# Mutating a minibinder against a DUF5678 protein

The target is the DUF5678 domain-containing protein from Candidatus Marsarchaeota group 2.

Target sequence: MKKNILIRGVDVGVYRSAKAAASLRGITLGEAVNQALSEWVKRVEPLTLEREVEQNLEFIRSSWDDLIKYKGKIVVVAQQKLQGVFEHFEEARRVASRFRVAHTFLVDRKPMEKVIELGPEMEVR

Starting binder sequence: MPTIRLRIFYNNDDEDDYSYANIFIFLTLPDGSERLAEKVNVKTKEELDEVIERAKRLLKELERRQ

A model of the two together, with the target as the first chain:
Amino acid sequence: MKKNILIRGVDVGVYRSAKAAASLRGITLGEAVNQALSEWVKRVEPLTLEREVEQNLEFIRSSWDDLIKYKGKIVVVAQQKLQGVFEHFEEARRVASRFRVAHTFLVDRKPMEKVIELGPEMEVR
Amino acid sequence: MPTIRLRIFYNNDDEDDYSYANIFIFLTLPDGSERLAEKVNVKTKEELDEVIERAKRLLKELERRQ
């Protein structure tokens, strides 16, 4: 589904160049803008998501003296905030599902991170 | 070549106790772009192993499309 939108403050030189380039490629200016926005979203979204994961972990680590008070309970951290404290994992999971990035864990020991990378093995020929 | 990166957050350093681990699965595509393919919570090592196996299958399928 496509929408008509109004964008203000576009540099006239950039606009003219984009329009000319689109014409040479046989596409509309709208198609060119859609491609550009799609590429911009790709560049920022992965960085934003991974950064959000890192920021939540930093919040957990820096707030551990406060969080340990809930030892034995399950907490949800999202958007660099304690979003709730729960007796059961099911309750916590329901709240966590509201967020794009959420850390749900039983408060016992300070959380750790492990990274596993999966990729093609290099083969000698 | 596509790769998959799992970021696993857990609150125990005991290898036999994976109570309530968070797993973020990032996919790196052949063009170098990255995206979050999946976010899951697991309560046991068996559940963690299932997630890892699922990620391996996804990687294998992506490799076949090269």
């Amino acid at each position: 589904m496509k929408k008509n939108i109004l964008i203000r403050g576009v540099d006239v030189g950039v606009y003219r160049s984009a329009k000319a380039a689109a014409s040479l490629r046989g596409i509309t200016l709208g198609e060119a803008v859609n491609q550009a926005l799609s590429e911009w979203v790709k560049r920022v979204e992965p960085l934003t998501l991974e950064r959000e994961v890192e920021q939540n972990l930093e919040f957990i680590r820096s707030s551990w003296d406060d969080l340990i008070k809930y030892k034995g309970k399950i907490v949800v951290v999202a958007q660099q905030k304690l979003q709730g404290v729960f007796e059961h994992f099911e309750e916590a999971r329901r709240v966590a599902s509201r967020f794009r990035v959420a850390h749900t864990f039983l408060v016992d020991r300070k959380p750790m991170e492990k990274v596993i990378e999966l990729g093609p093995e290099m083969e000698v020929r | 070549m596509p790769t998959i990166r799992l970021r696993i957050f857990y609150n125990n350093d005991d290898e036999d106790d994976y109570s309530y681990a968070n797993i973020f699965i990032f996919l790196t595509l052949p063009d170098g772009s990255e995206r979050l393919a999946e976010k899951v919570n697991v309560k046991t090592k068996e559940e963690l192993d299932e997630v890892i196996e699922r990620a391996k299958r996804l990687l294998k399928e992506l490799e076949r499309r090269q």

All structures here, and every gain, loss or unchanged result, are computed rather than measured.

## L6F/K39T/A55V

Binder L6, on the first strand, hydrogen-bonds backbone to backbone with target I116 and rests against target L118. Binder K39, on the third strand, bonds to the backbone of target F99, while A55 in the binder's helix just grazes target L118.

L6F/K39T/A55V leaves a weaker predicted binder than the starting design, which remains the running best. The variant cannot be placed reliably on the target. Larger side chains at 6 and 55 may crowd the space near target L118, but the three mutations cannot be separated.

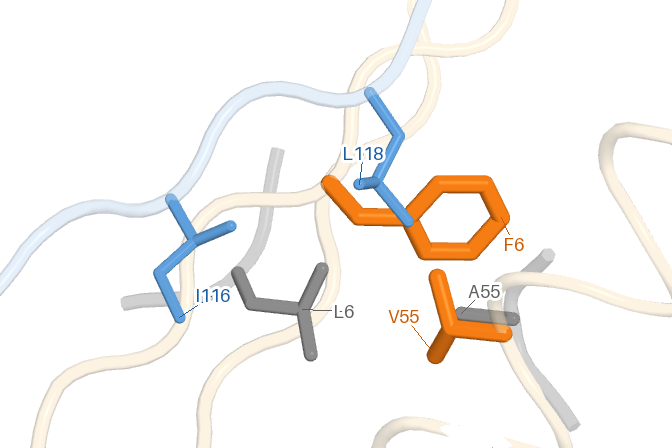
L6F and A55V overlaid on the starting pose near target I116 and L118, with old side chains gray, new ones orange and target residues blue. Each close-up shows one of several predicted models, with close polar atoms joined by dashes; the text goes by what most predictions agree on, which may be fewer bonds.

## L6R/R7Q/D13E

Binder L6 lies against target L118, and its neighbor R7 forms salt bridges with target E50, E54 and E113. D13, in a binder loop, pairs with target R109.

L6R/R7Q/D13E is a predicted loss for binding. No dependable binding mode emerges. D13E keeps its charge, so suspicion falls on the other two: L6R puts a charge beside a hydrophobic patch, and R7Q removes one from an acidic cluster.

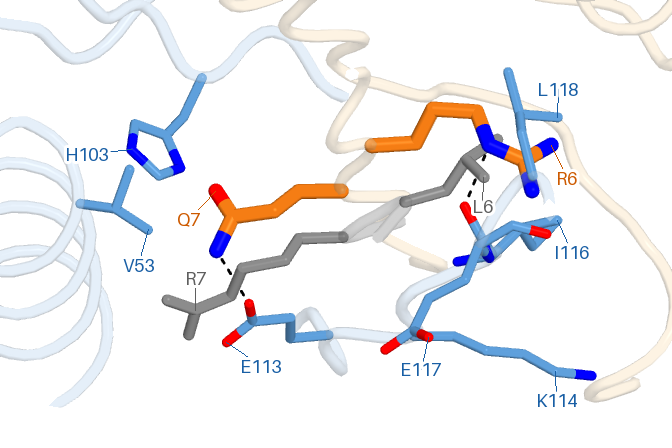
L6R and R7Q, with target V53, H103, E113, I116 and L118.

## L6W

Only binder L6 changes, the leucine that pairs with the backbone of target I116 and touches target L118.

With L6W, the design likely ranks below the running best in predicted binding. Its position on the target becomes uncertain. This mutation is enough to do harm alone, plausibly because the bulky indole does not fit where the two strands meet.

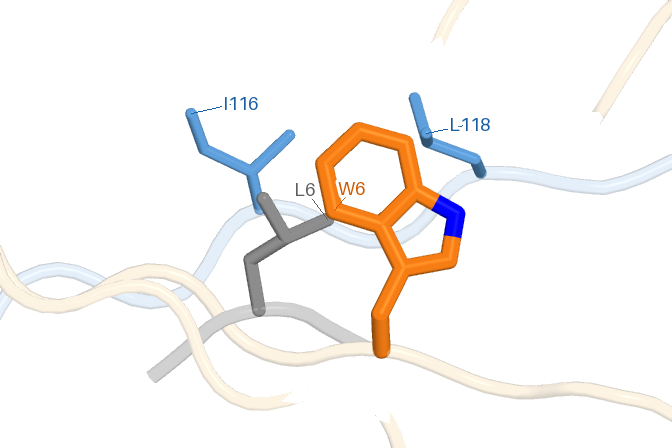
L6W overlaid on the starting pose, beside target I116 and L118.

## R7Y/Y20H

Binder R7 faces target E50, E54 and E113, and the binder's loop residue Y20 leans on target F89 and L106.

The R7Y/Y20H substitution reduces computed affinity for the target. The complex is too uncertain to show new contacts. Tyrosine cannot form arginine's salt bridges, which is a likely cause, although this variant does not separate it from Y20H.

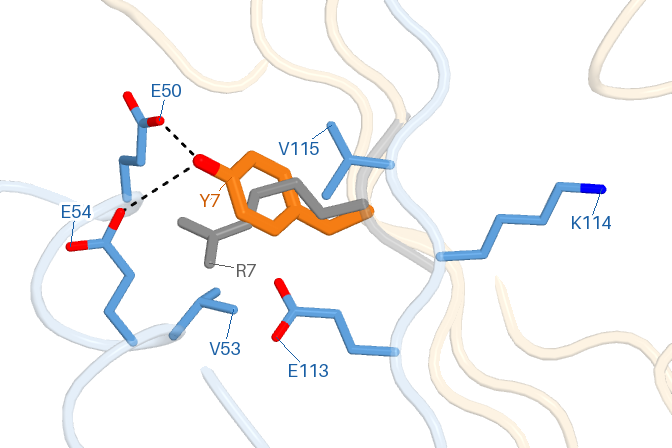
R7Y, with target E50, V53, E54, E113 and V115.

## N12G/D13G

Both residues sit in the loop after the binder's first strand. N12 only brushes target D108 and R109, while D13 forms a salt bridge with that arginine.

The modelled affinity conferred by N12G/D13G roughly equals that of the running best, and the pair is not kept. Binder G12 makes a backbone hydrogen bond to target R109, G13 retains only faint contact, and binder R5 and R7 engage the target helix more closely. These gains may offset the lost salt bridge, or the bridge may contribute little.

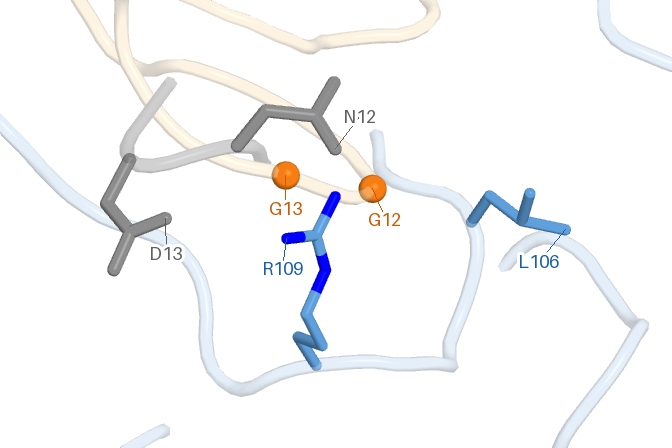
N12G and D13G near target L106 and R109, with the earlier binder overlaid on the new pose.

## R7Y/Y10F

Binder R7, the partner of the target's glutamate cluster, changes together with Y10, which meets target M112 through both backbone pairing and packing.

With R7Y/Y10F, the predicted affinity of the binder for the target falls. No clear bound arrangement is found. Both variants carrying R7Y so far have lost ground, which points to the missing positive charge more than to the hydroxyl removed at position 10.

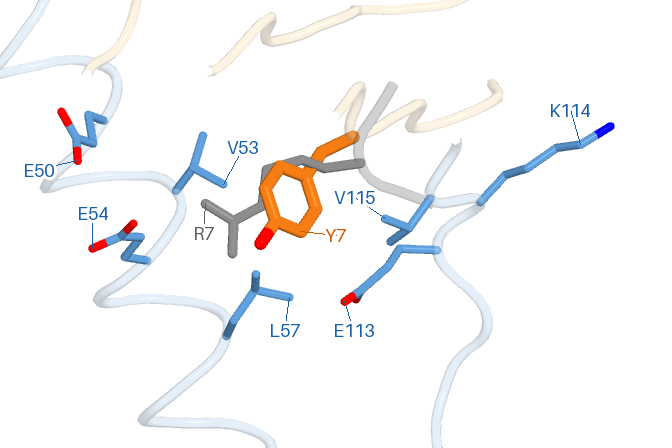
R7Y, with target E50, E54, L57, E113 and V115.

## I8V/Y20H/E34K

Binder I8 pairs with the backbone of target K114 and packs against K114 and I116. Binder Y20 touches target F89 and L106. E34, on the binder's third strand, holds its negative charge close to target E50.

I8V/Y20H/E34K leaves a far stronger predicted binder, which becomes the running best. Binder V8 keeps the backbone bond, H20 still touches target F89, and K34 lies against target P46 and L47. Binder R7 and Y10 also add packing with target E113. Relief of the repulsion near target E50 is an appealing explanation, but no single mutation can take the credit. Y20H is evidently acceptable in this setting, adding to the suspicion of R7Y.

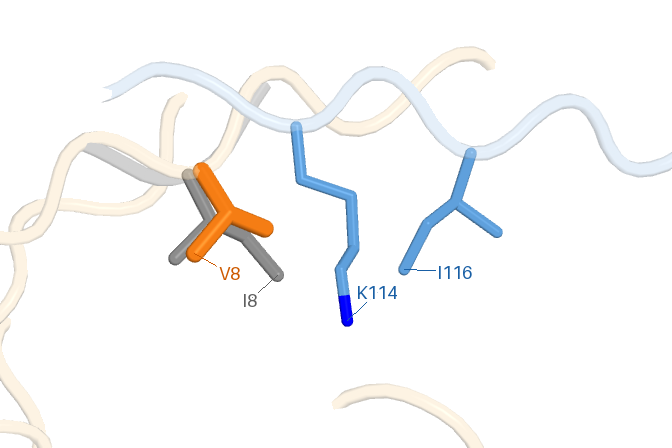
I8V beside target K114 and I116.

## L36F

L36, on the binder's third strand, rests against L49 in a target helix.

L36F is a predicted gain for binding and is carried forward. F36 touches the same leucine, and its broad ring probably covers that hydrophobic surface better. The gain comes even though binder E15 loses a salt bridge to target K114 and binder K39 loses a bond to the backbone of target R100.

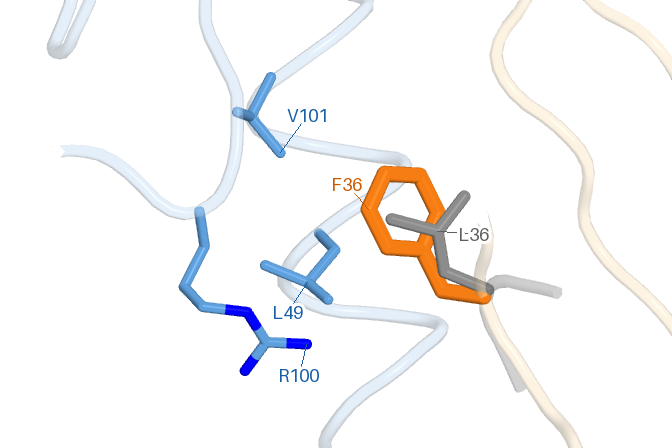
L36F, with target L49, R100 and V101.

## S33R

Binder S33, also on the third strand, makes no lasting contact with the target.

With S33R, the design likely ranks alongside the running best in predicted binding, and serine stays. The arginine finds no steady partner either. Extra positive charge seems to offer little unless it is placed where the target can use it.

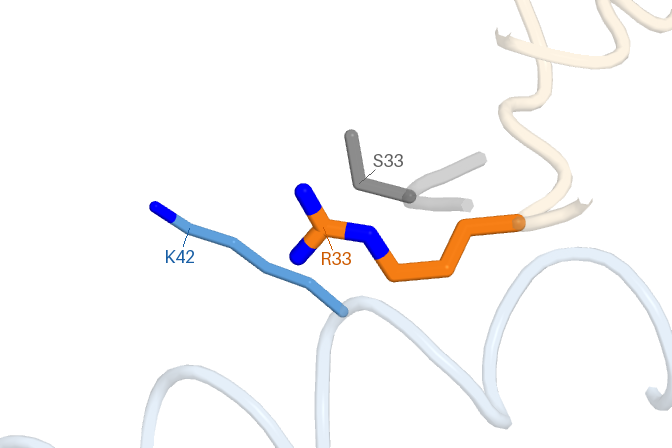
S33R, shown with target K42.

## F9L/K39F

Binder F9, on the first strand, sits in a pocket made of target L57, I60, H103, F105 and P111. Binder K39 has no consistent partner in the running best.

The F9L/K39F substitution reduces modelled affinity and is dropped. L9 reaches only target H103 and P111, and F39 engages nothing steadily. New contacts from binder V40 to target R93 and binder N41 to target F89 do not make up the difference. An underfilled pocket is the likely cause, though K39F may contribute.

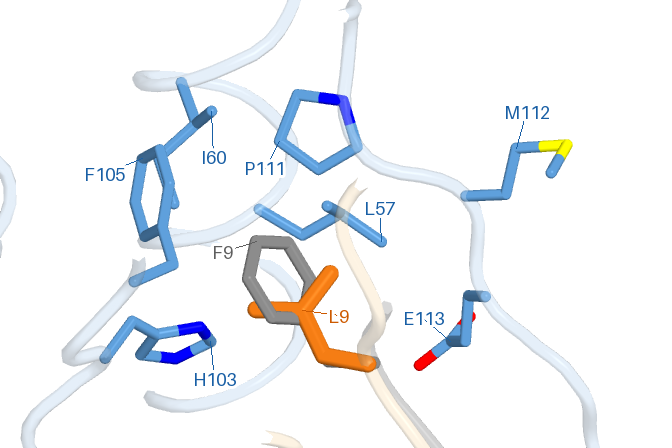
F9L among target L57, I60, H103, F105 and P111.

## I4V/Y10F

These residues lie toward opposite ends of the binder's first strand. I4 pairs with the backbone of target L118, and Y10 pairs with and leans on target M112.

The computed affinity conferred by I4V/Y10F exceeds that of the running best, so both mutations are kept. The backbone bonds survive, V4 packs against target L118, and F10 adds contact with target K114, although binder K56 slips off target L118. The strand may fit more snugly, with the share of each mutation unknown. The earlier loss with R7Y/Y10F now looks still more attributable to R7Y.

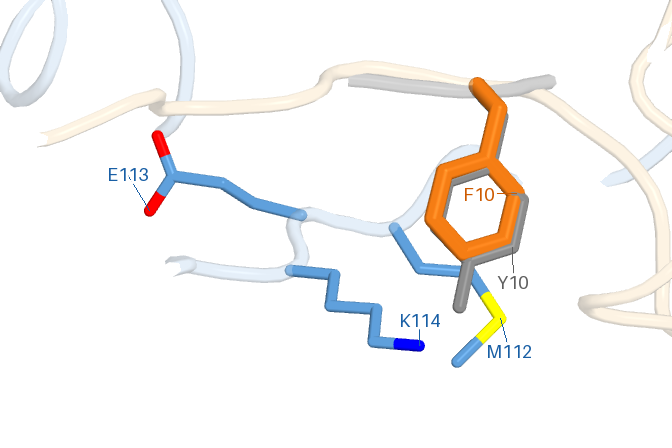
Y10F beside target M112, E113 and K114.

## P2V/L59F

Binder P2, in the N-terminal loop, skims target G119 and P120. L59, in the binder's helix, lies over target L118 and G119.

With P2V/L59F, the predicted affinity of the binder for the target rises, giving a new running best. V2 stays at the fringe, and F59 covers the same residues as the leucine did. Farther away, binder N12 gains a hydrogen bond to target R109 and binder N11 shifts from target P111 to F105, while binder L6 and K39 lose contacts. The larger ring may cap the target strand better, but its effect is not isolated from P2V.

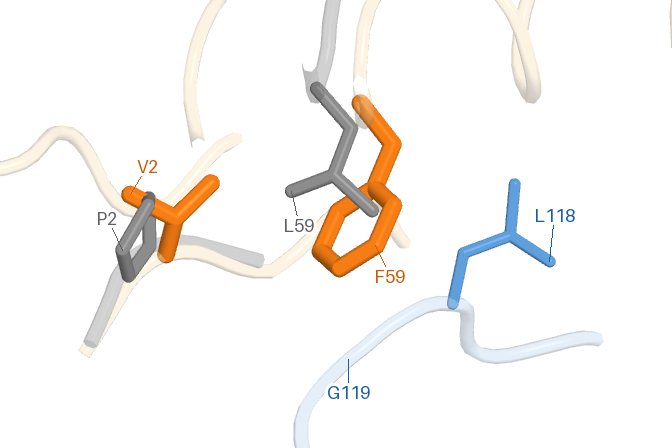
P2V and L59F, with target L118 and G119.

## R7L/F26L

Binder R7 bridges to target E50, E54 and E113 and also touches target V115. F26, on the binder's second strand, rests on target L49 and E50.

R7L/F26L leaves a far weaker predicted binder and is rejected. The variant has no trustworthy placement on the target. Leucine at 7 would leave the glutamates without this countercharge, and leucine at 26 would offer the helix less surface; either or both may matter.

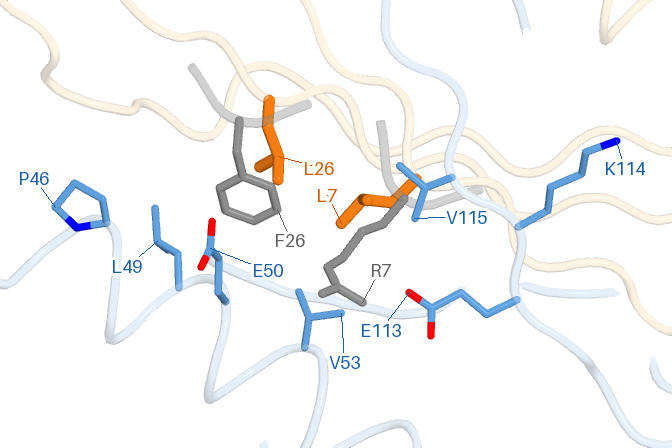
R7L and F26L, with target L49, E50, V53, E113 and V115.

## D14S

D14, in the loop after the binder's first strand, makes only glancing contact with target M112.

D14S is predicted to be about binding-neutral and is not kept. The serine is just as peripheral. Binder N12 picks up contact with target D108 and binder D13 forms a salt bridge with target R109, again suggesting that this bridge counts for little.

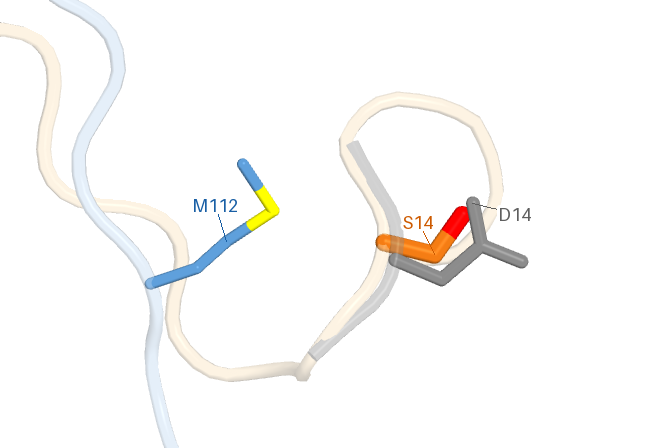
D14S near target M112.

## L6I/F9I

Binder L6 pairs with the backbone of target I116, and binder F9 fills the pocket lined by target L57, I60, H103, F105 and P111.

With L6I/F9I, the design likely ranks far below the running best in predicted binding. I6 keeps its backbone bond and adds packing against target I116, but I9 touches only target L57 and E113. Binder N12 and H20 also lose their hydrogen bonds to target R109 and T104, respectively. The short, branched isoleucine probably cannot replace the ring in the pocket, though a cost from L6I is not excluded.

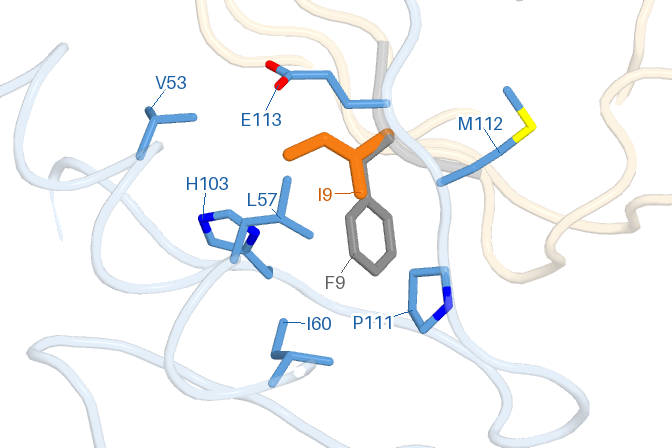
F9I among target L57, I60, H103, P111 and E113.

## R7Y/F9L/D13G

Binder R7 serves the target's glutamate cluster, binder F9 occupies the neighboring pocket, and binder D13 bonds backbone to backbone with target K110.

The R7Y/F9L/D13G substitution reduces expected affinity, so the running best stands. Y7 hydrogen-bonds to target E50 and E54, but the salt bridges are gone. L9 misses target I60 and H103, while G13 preserves the backbone bond. Neutral hydrogen bonds and a smaller pocket residue appear to be only partial replacements, consistent with the other variants at 7 and 9.

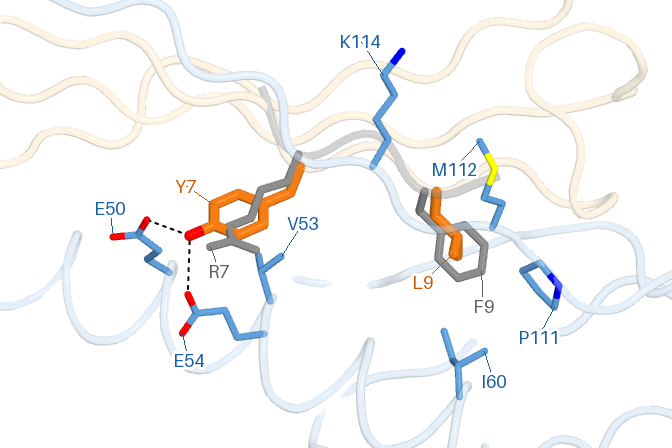
R7Y and F9L, with target E50, V53, E54, I60 and P111.

## F9A/D13E/R35W

Binder F9 is seated between the target's helix and sheet, and binder D13 pairs with the backbone of target K110. R35, on the binder's third strand, hardly reaches target P46.

The computed affinity conferred by F9A/D13E/R35W trails that of the running best by a wide margin. The bound geometry is unresolved. Alanine would leave the pocket nearly empty, the most plausible cause, although the other two mutations are not tested alone.

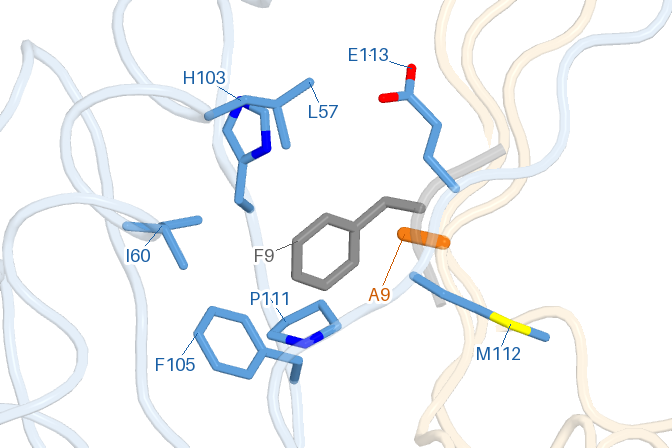
F9A among target L57, I60, H103, F105 and P111.

## The final design and what the target wants

The overall best is the design reached with P2V/L59F. It carries P2V/I4V/I8V/Y10F/Y20H/E34K/L36F/L59F and is predicted to bind far better than the start, with a confidently modelled interface.

Final binder sequence: MVTVRLRVFFNNDDEDDYSHANIFIFLTLPDGSKRFAEKVNVKTKEELDEVIERAKRLFKELERRQ

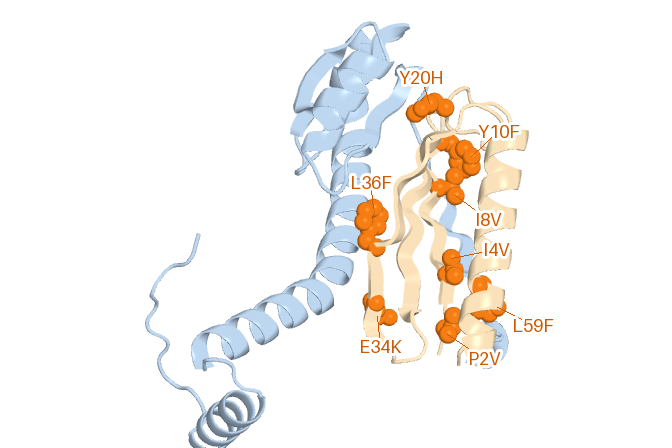
The whole final complex, with the target pale blue, the binder pale orange and side chains that differ from the start as orange spheres.

The predictions favor a binder strand that pairs along the target's strand, with binder positions 4, 6, 8 and 10 bonded to the backbones of target L118, I116, K114 and M112. Valines at 4 and 8, leucine at 6 and phenylalanine at 10 suit this edge. Two side chains appear to anchor it: arginine at 7, against target E50, E54 and E113, and phenylalanine at 9, in the largely hydrophobic pocket. Every variant replacing either fares worse, though always alongside other mutations.

Around this strand, the predictions favor aromatic cover, with binder F24, F26 and F36 over target L49, V53 and V101, and binder F59 over target L118 and G119. Only the benefit of F36 is shown in isolation. Lysine at binder 34 and histidine at 20 belong, with V8, to the largest predicted gain, while the changes tried alone at binder 12 to 14 and 33 make little difference.

The predictions argue against great bulk at binder position 6, and probably against an uncharged residue at 7, a smaller aliphatic one at 9, or an acidic side chain close to target E50.